The target is a TetR family transcriptional regulator from Gammaproteobacteria. Its binding site is a largely helical surface, with a hydrophobic groove bordered by charged side chains and loops.

Target sequence: MPHMEMRADTAQRRRLLLDAADEVFCAHGVLAPLELVVERAGLGRATLYRHFADRTELMAALLERGLDGLEGCAREIGTRPDGLFLLMYDVAEHIAMSAPLADYWRSMPREHPMMDAAHTRAMAILLPFLQRAITAGLCRADLSEQDLALAMDMLGACQRGSDETERKALAQRGCRLLCHALATPAAAAAL

Starting minibinder, 65 residues: MDEEEYKALASVTLDDVVAAVEAGKTPEEKRRRFRRFRRALFRRHRNSGSYRIAVAFLASFLGRF

Predicted starting complex, target first:
């Protein structure tokens, strides 16, 4: 039997790297040099690459952790009929705080299995909100899954702003326009 | 669950009941309640890099569809 105590140290180092990456990317954006992650974790570069073969694997692991957080956000919203709009504003406000992270995701290979799994998981989180809004008469009944995906992608346009103040303004305006386009006229008045 | 997390969940549940009871309120009043809930929700994840990574992934969906 292998020594389980030695494996616990390996799992702890992986967790330290992910925690450091979360802190570094929160403070400096997700395009920050991986050297900052290594430095923050107090580990060596070789240890980083032992756990994550490349930046793609590190980002995928952080994405899964972030999707756990998004599921938590979805549970907080619950079954509110207006929950889709709450979620869209939350997305808009968070992406406005970061430099061009959406472009990073768009540059990834389309056929990457971890990206496909993440896409499926993310849509499973979002679709119930769209369905509840349609059922409640808050959203247009002719909206599809593809319309929702397009609307979310269009929110990413706010990252073209030159600084955080401009990105926040673009995100608020863009999100309002998109929510108005998805909502019925009566619902839009309350958003 | 810590005290702050419990209070956030309780606030969400209460707001849902209040919104349902107050159906028919003016659009302006509905907007104020909507913004209040939005601010409470935002506070929970404002300092999470992994959350920003996930929401930006949502904001790139067309390239994946």
């Amino acid at each position: 039997m292998p020594h389980m105590e030695m494996r616990a140290d390996t799992a702890q180092r992986r967790r330290l790297l992910l925690d450091a990456a979360d802190e570094v990317f929160c403070a400096h954006g997700v395009l920050a040099p991986l050297e900052l992650v290594v430095e923050r974790a107090g580990l060596g570069r070789a240890t980083l690459y032992r756990h994550f073969a490349d930046r793609t694997e590190l980002m995928a692991a952080l994405l899964e952790r972030g999707l756990d957080g998004l599921e938590g956000c979805a549970r907080e919203i619950g079954t509110r009929p207006d929950g889709l709009f709450l979620l869209m504003y939350d997305v808009a406000e968070h992406i406005a705080m970061s430099a061009p992270l959406a472009d990073y995701w768009r540059s990834m290979p389309r056929e990457h299995p971890m990206m496909d799994a993440a896409h499926t998981r993310a849509m499973a989180i979002l679709l119930p909100f769209l369905q509840r809004a349609i059922t409640a008469g808050l959203c247009r009944a002719d909206l599809s899954e593809q319309d929702l995906a397009l609307a979310m992608d269009m929110l990413g346009a706010c990252q073209r702003g030159s600084d955080e103040t401009e990105r926040k303004a673009l995100a608020q305006r863009g999100c309002r326009l998109l929510c108005h386009a998805l909502a019925t006229p009566a619902a839009a008045a309350a958003l | 669950m810590d005290e702050e997390e419990y209070k956030a969940l309780a606030s969400v549940t209460l707001d849902d009941v209040v919104a349902a009871v107050e159906a028919g309120k003016t659009p302006e009043e509905k907007r104020r309640r909507f913004r209040r809930f939005r601010r409470a929700l935002f506070r929970r994840h404002r300092n999470s890099g992994s959350y920003r990574i996930a929401v930006a992934f949502l904001a790139s969906f067309l390239g994946r569809f």

All structures and outcomes here are computed, and none is measured in an experiment. The binder initially engages the target mainly through its third and fourth helices. Each mutant is made from, and compared with, the best design so far, called the template. Changes always refer to the binder.

The first mutant is R38K/Y51I. Arg38 in helix 3 lies against target Tyr89 and forms a salt bridge with Glu93, while Tyr51 in helix 4 touches target Gly69, Leu70 and His94 and hydrogen-bonds to Asp90. Predicted affinity falls sharply. No reliable pose emerges, though isoleucine cannot supply the tyrosine's hydrogen bond and lysine may be a poor substitute for the broad arginine tip.

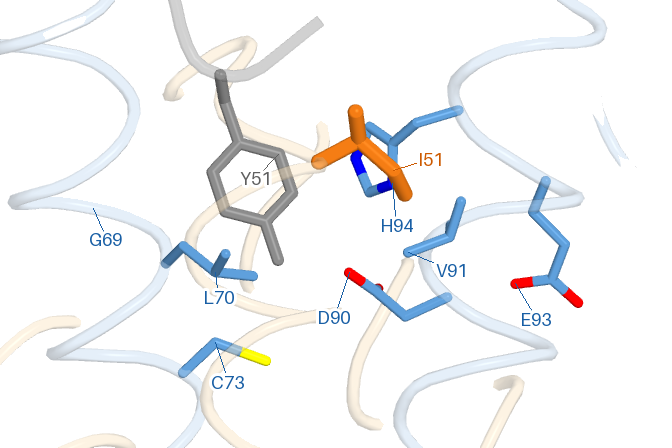
Y51I is laid onto the earlier pose near target Leu70, Asp90 and His94, with the old side chain gray, the new one orange and target residues blue. The close-ups each come from a single predicted structure, whose polar contacts are dashed; the text counts only contacts that most of the models share.

In L9Y/R64G, Leu9 of helix 1 has no lasting target contact, while Arg64 of helix 4 hydrogen-bonds to the backbone of target Trp105 and touches Met115 and His119. Predicted binding is weaker. Tyr9 stays off the interface and Gly64 only grazes target Arg110, so losing the arginine side chain is the likelier cause.

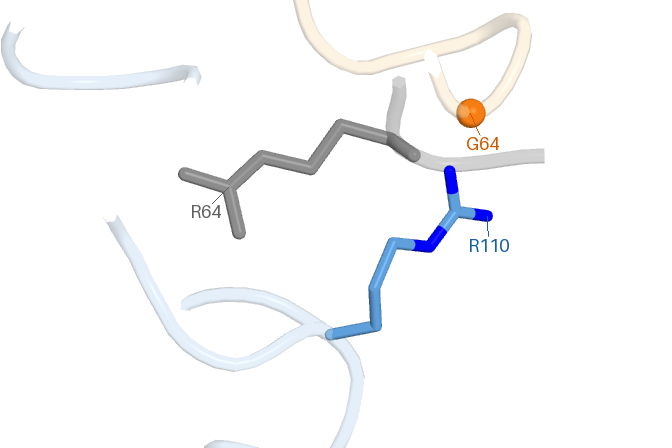
R64G is shown near target Arg110, with the old binder laid onto the new pose.

F37Y/F65Y adds a hydroxyl to two rings. Phe37 in helix 3 touches target Ile77, Arg80 and Leu86, and the terminal Phe65 touches target Gln146 and Ala149. The pair is predicted to be harmless, but brings no gain and is not kept. Tyr37 hydrogen-bonds to the backbone of target Glu76, and Tyr65 moves to target His119; new contacts may roughly offset lost ones.

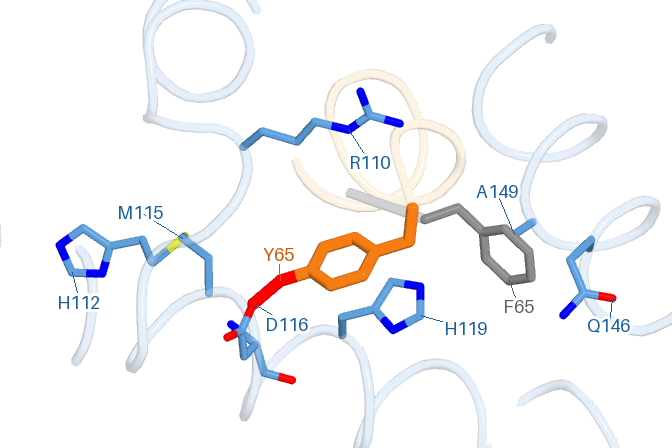
F65Y is shown with target His119, Gln146 and Ala149.

R31Y/F65A removes that terminal ring and replaces Arg31 in helix 3, which hydrogen-bonds to the backbone of target Ala189 and touches Ala190 and Leu191. This is predicted to be very harmful. The binder cannot be placed with confidence, so either loss could be responsible.

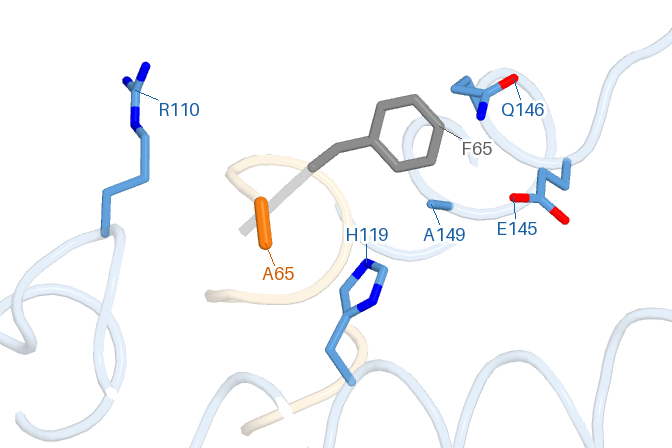
F65A is shown with target His119, Gln146 and Ala149.

R31A/F34M changes the same arginine along with Phe34, which rests one turn away against target Phe85, Leu86, Tyr89 and Leu191. Predicted binding is much weaker, again with an uncertain pose. Both mutants lacking Arg31 fare badly, suggesting that its hold on the target's C-terminus matters, although neither isolates it.

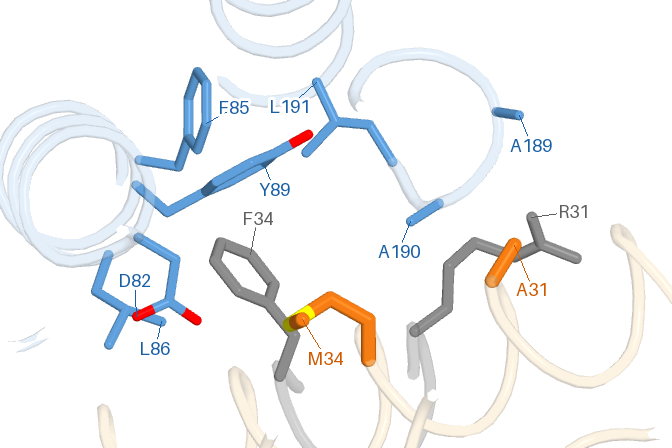
R31A/F34M is shown with target Phe85, Leu86, Tyr89 and Ala189 to Leu191.

R44K/S60Y alters Arg44 in helix 3, which forms a salt bridge with target Glu76, and Ser60 in helix 4, which sits against target Ala102. Predicted affinity falls steeply. There is no dependable structure to explain this, but lysine preserves the charge, so crowding by the bulky tyrosine is a reasonable guess.

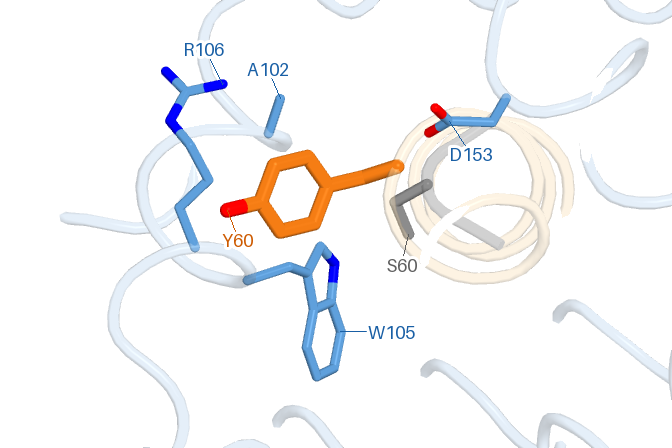
S60Y is shown among target Ala102, Trp105, Arg106 and Asp153.

In R43E/A59V, Arg43 of helix 3 has no regular target partner, while Ala59 of helix 4 touches target Ile95 and makes a backbone hydrogen bond with Arg106. The pair is predicted to strengthen binding and becomes the template. Glu43 remains off the interface, whereas Val59 reaches target Ile95, Met152 and Gly156, probably filling hydrophobic space that alanine leaves empty. Elsewhere, binder Tyr6 and Ala10 gain hydrogen bonds to target Glu76 and Arg80, respectively.

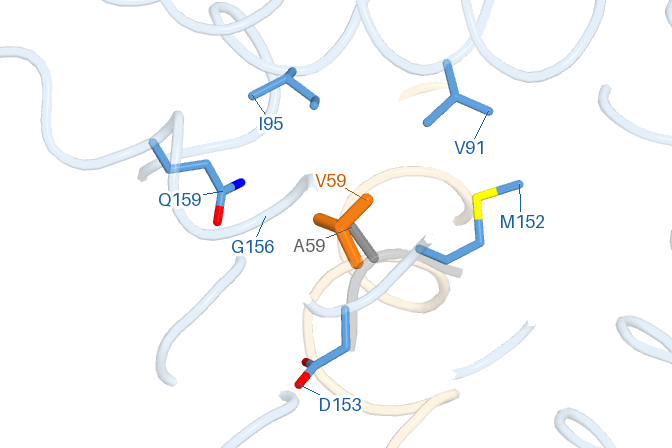
A59V is shown with target Ile95, Met152 and Gly156.

V17I/K30L changes Val17 in helix 2 and Lys30 in helix 3, neither of which consistently touches the target in this template. Predicted affinity rises, and both changes are carried forward. Ile17 now meets target Ala190, while Leu30 finds no partner. The extra carbon at position 17 may close a small gap, though a contribution from Leu30 cannot be excluded.

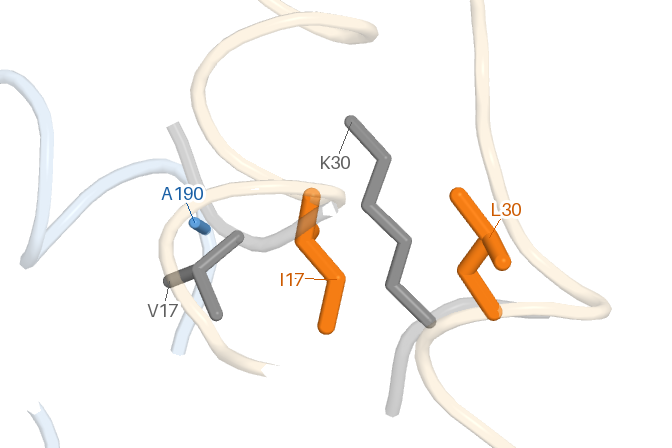
V17I/K30L is shown with target Ala190, the old binder laid onto the new pose.

Y6E/F57L replaces Tyr6 in helix 1, the hydrogen-bond partner of target Glu76, and Phe57 in helix 4, which sits among target Leu63, Trp105, Met115, Ala118 and His119. The mutant is predicted to weaken binding. Glu6 loses contact, perhaps repelled by the target glutamate, and Leu57 no longer reaches target Met115. Binder Val12 and Leu14 also lose backbone hydrogen bonds with target Arg80 and Asp82.

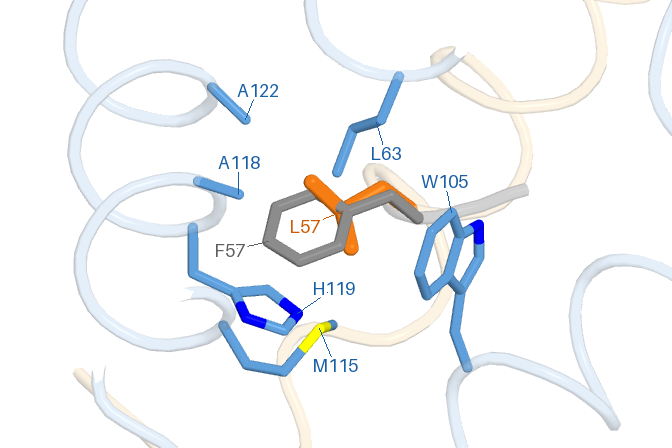
F57L is shown with target Leu63, Trp105, Met115 and His119.

V12Y/V59R changes Val12, the loop residue bonded to target Arg80, and Val59, which contacts target Ile95, Met152 and Gly156. Predicted binding is far weaker. Tyr12 keeps the backbone bond. Arg59 hydrogen-bonds to the backbone of target Asp153, but gives up its hydrophobic partners and approaches target Arg106, so lost packing and charge repulsion probably both contribute.

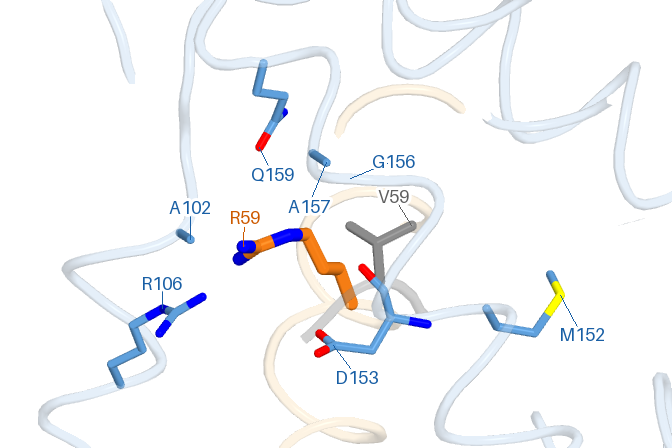
V59R is shown with target Arg106, Met152, Asp153 and Gly156.

R52V/G63D lies within helix 4, where Arg52 touches target Cys26 and His94 and Gly63 has no stable contact. Predicted affinity is about unchanged, and the template stays. Val52 lies against target Cys26, Met97 and Ser98, suggesting that nonpolar contact can suffice here. Asp63 gains a backbone hydrogen bond with target Asp153, a benefit their like charges may cancel.

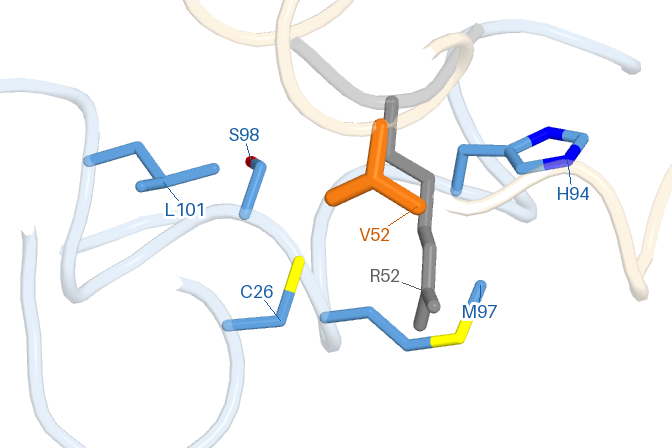
R52V is shown with target Cys26, His94, Met97 and Ser98.

I17V/L58Q shortens Ile17, beside target Ala190, and replaces Leu58 of helix 4, which contacts target Leu70 and Met152. It is predicted to be strongly harmful. Val17 keeps its contact, but Gln58 only brushes the groove, the pose shifts, and binder Ile53 loses target Trp105. Since earlier templates accommodate Val17, the main cost is probably a polar amide in a hydrophobic site.

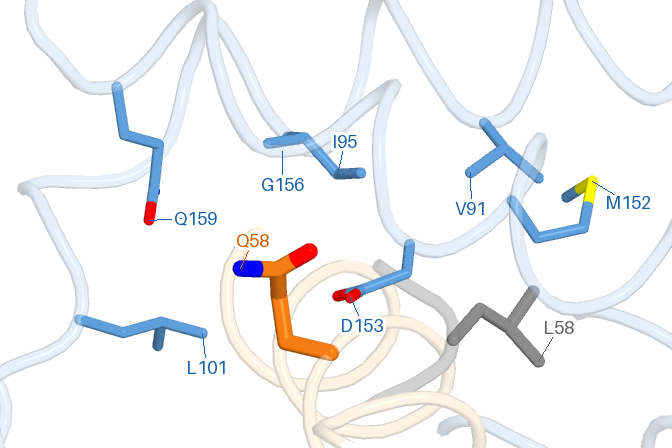
L58Q is shown with target Ile95, Met152, Asp153, Gly156 and Gln159.

F57I/V59N changes the ring beside target Trp105 and His119 and the valine beside target Ile95 and Met152. Predicted affinity falls. Ile57 retains only target Leu63 and Trp105, while Asn59 hydrogen-bonds to the backbones of target Met152 and Asp153. These bonds apparently do not repay the reduced packing and the cost of taking an amide out of water.

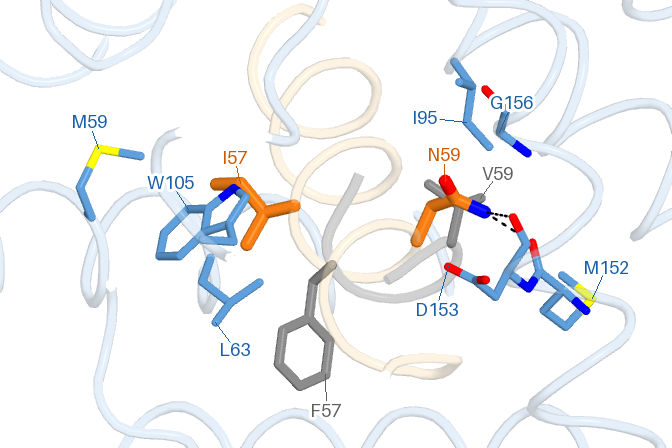
F57I/V59N is shown with target Leu63, Ile95, Trp105, Met152 and Asp153.

In F34R/V55A, Phe34 by now touches only target Leu86, and Val55 of helix 4 touches target Val91, His94 and Ile95. The pair is predicted to be helpful and becomes the template. Arg34 forms a salt bridge with target Asp82, despite the nearby positive charge of target Arg80. Ala55 keeps only target His94, while binder Arg38 gains a hydrogen bond to target Tyr89. The salt bridge is a plausible source of the gain, but the smaller alanine may also help the helices settle.

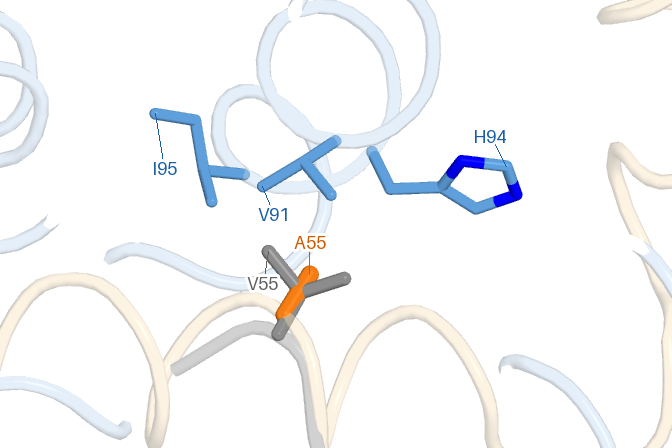
V55A is shown with target Val91, His94 and Ile95.

Y6N/F57W changes Tyr6, still bonded to target Glu76, and Phe57, still between target Leu63, Trp105 and their neighbors. Predicted affinity falls a long way. Trp57 keeps the old partners and adds target Ala122, so its contacts alone do not explain the drop. Asn6 loses contact, and the backbone bonds of binder Val12 and Leu14 disappear, as with Y6E/F57L. Tyr6 may therefore position this stretch of the binder, although tryptophan could also be too large.

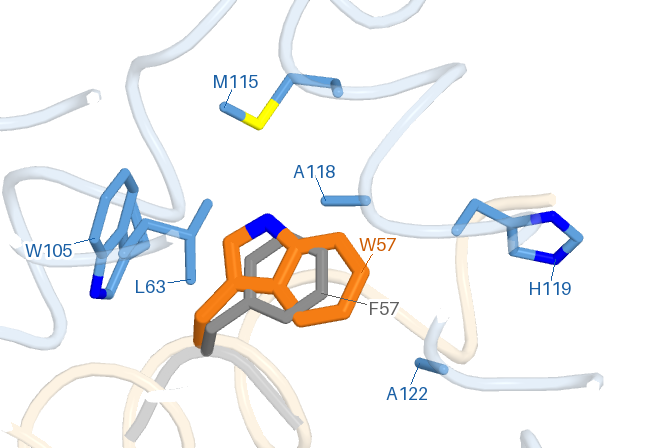
F57W is shown with target Leu63, Trp105, His119 and Ala122.

I17Q/R39Q replaces Ile17, against target Ala190, and Arg39 of helix 3, which forms a salt bridge with target Glu93. It is predicted to weaken binding greatly. Gln17 hydrogen-bonds to the backbone of target Ala190, but Gln39 loses contact, and binder Val18 no longer touches that alanine. One new bond probably cannot replace both nonpolar packing and a charge pair.

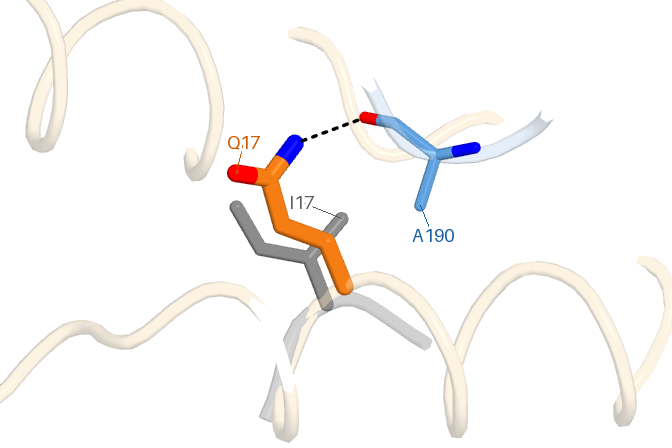
I17Q is shown beside target Ala190.

The best design overall carries V17I/K30L/F34R/R43E/V55A/A59V. Its predicted binding is far stronger than that of the starting design, and its interface is modelled with confidence.

Final sequence: MDEEEYKALASVTLDDIVAAVEAGKTPEELRRRRRRFRRALFERHRNSGSYRIAAAFLVSFLGRF

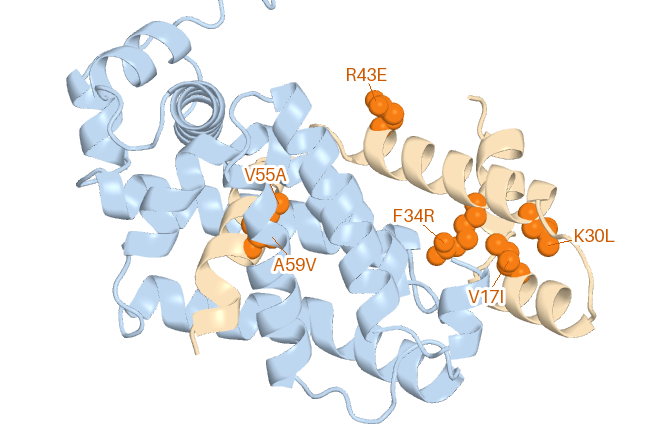
The final complex is shown with the target pale blue, the binder pale orange and the side chains that differ from the start as orange spheres.

Because the changes come in pairs, preferences at single positions remain inferences. The predictions favor a hydrophobic helix 4 in the groove: Ile53 and Phe57 against target Trp105, Leu58 against target Leu70 and Met152, and a compact valine at 59 beside target Ile95. Small residues suit binder positions 55 and 60, and Arg64 bonds to the target backbone. Binder positions 37, 52, 63 and 65 allow some variation.

Around the groove, the predictions favor arginines at 34, 39 and 44, facing target Asp82, Glu93 and Glu76, and at 38 beside target Tyr89. Tyrosines at 6 and 51 supply hydrogen bonds to target Glu76 and Asp90, while binder Ile17 and Arg31 hold the target's C-terminal end. The changes to avoid are polar or charged side chains at 58 and 59, a bulky residue at 60, replacement of Phe57, and loss of these surrounding anchors, even when the substitute offers a new hydrogen bond.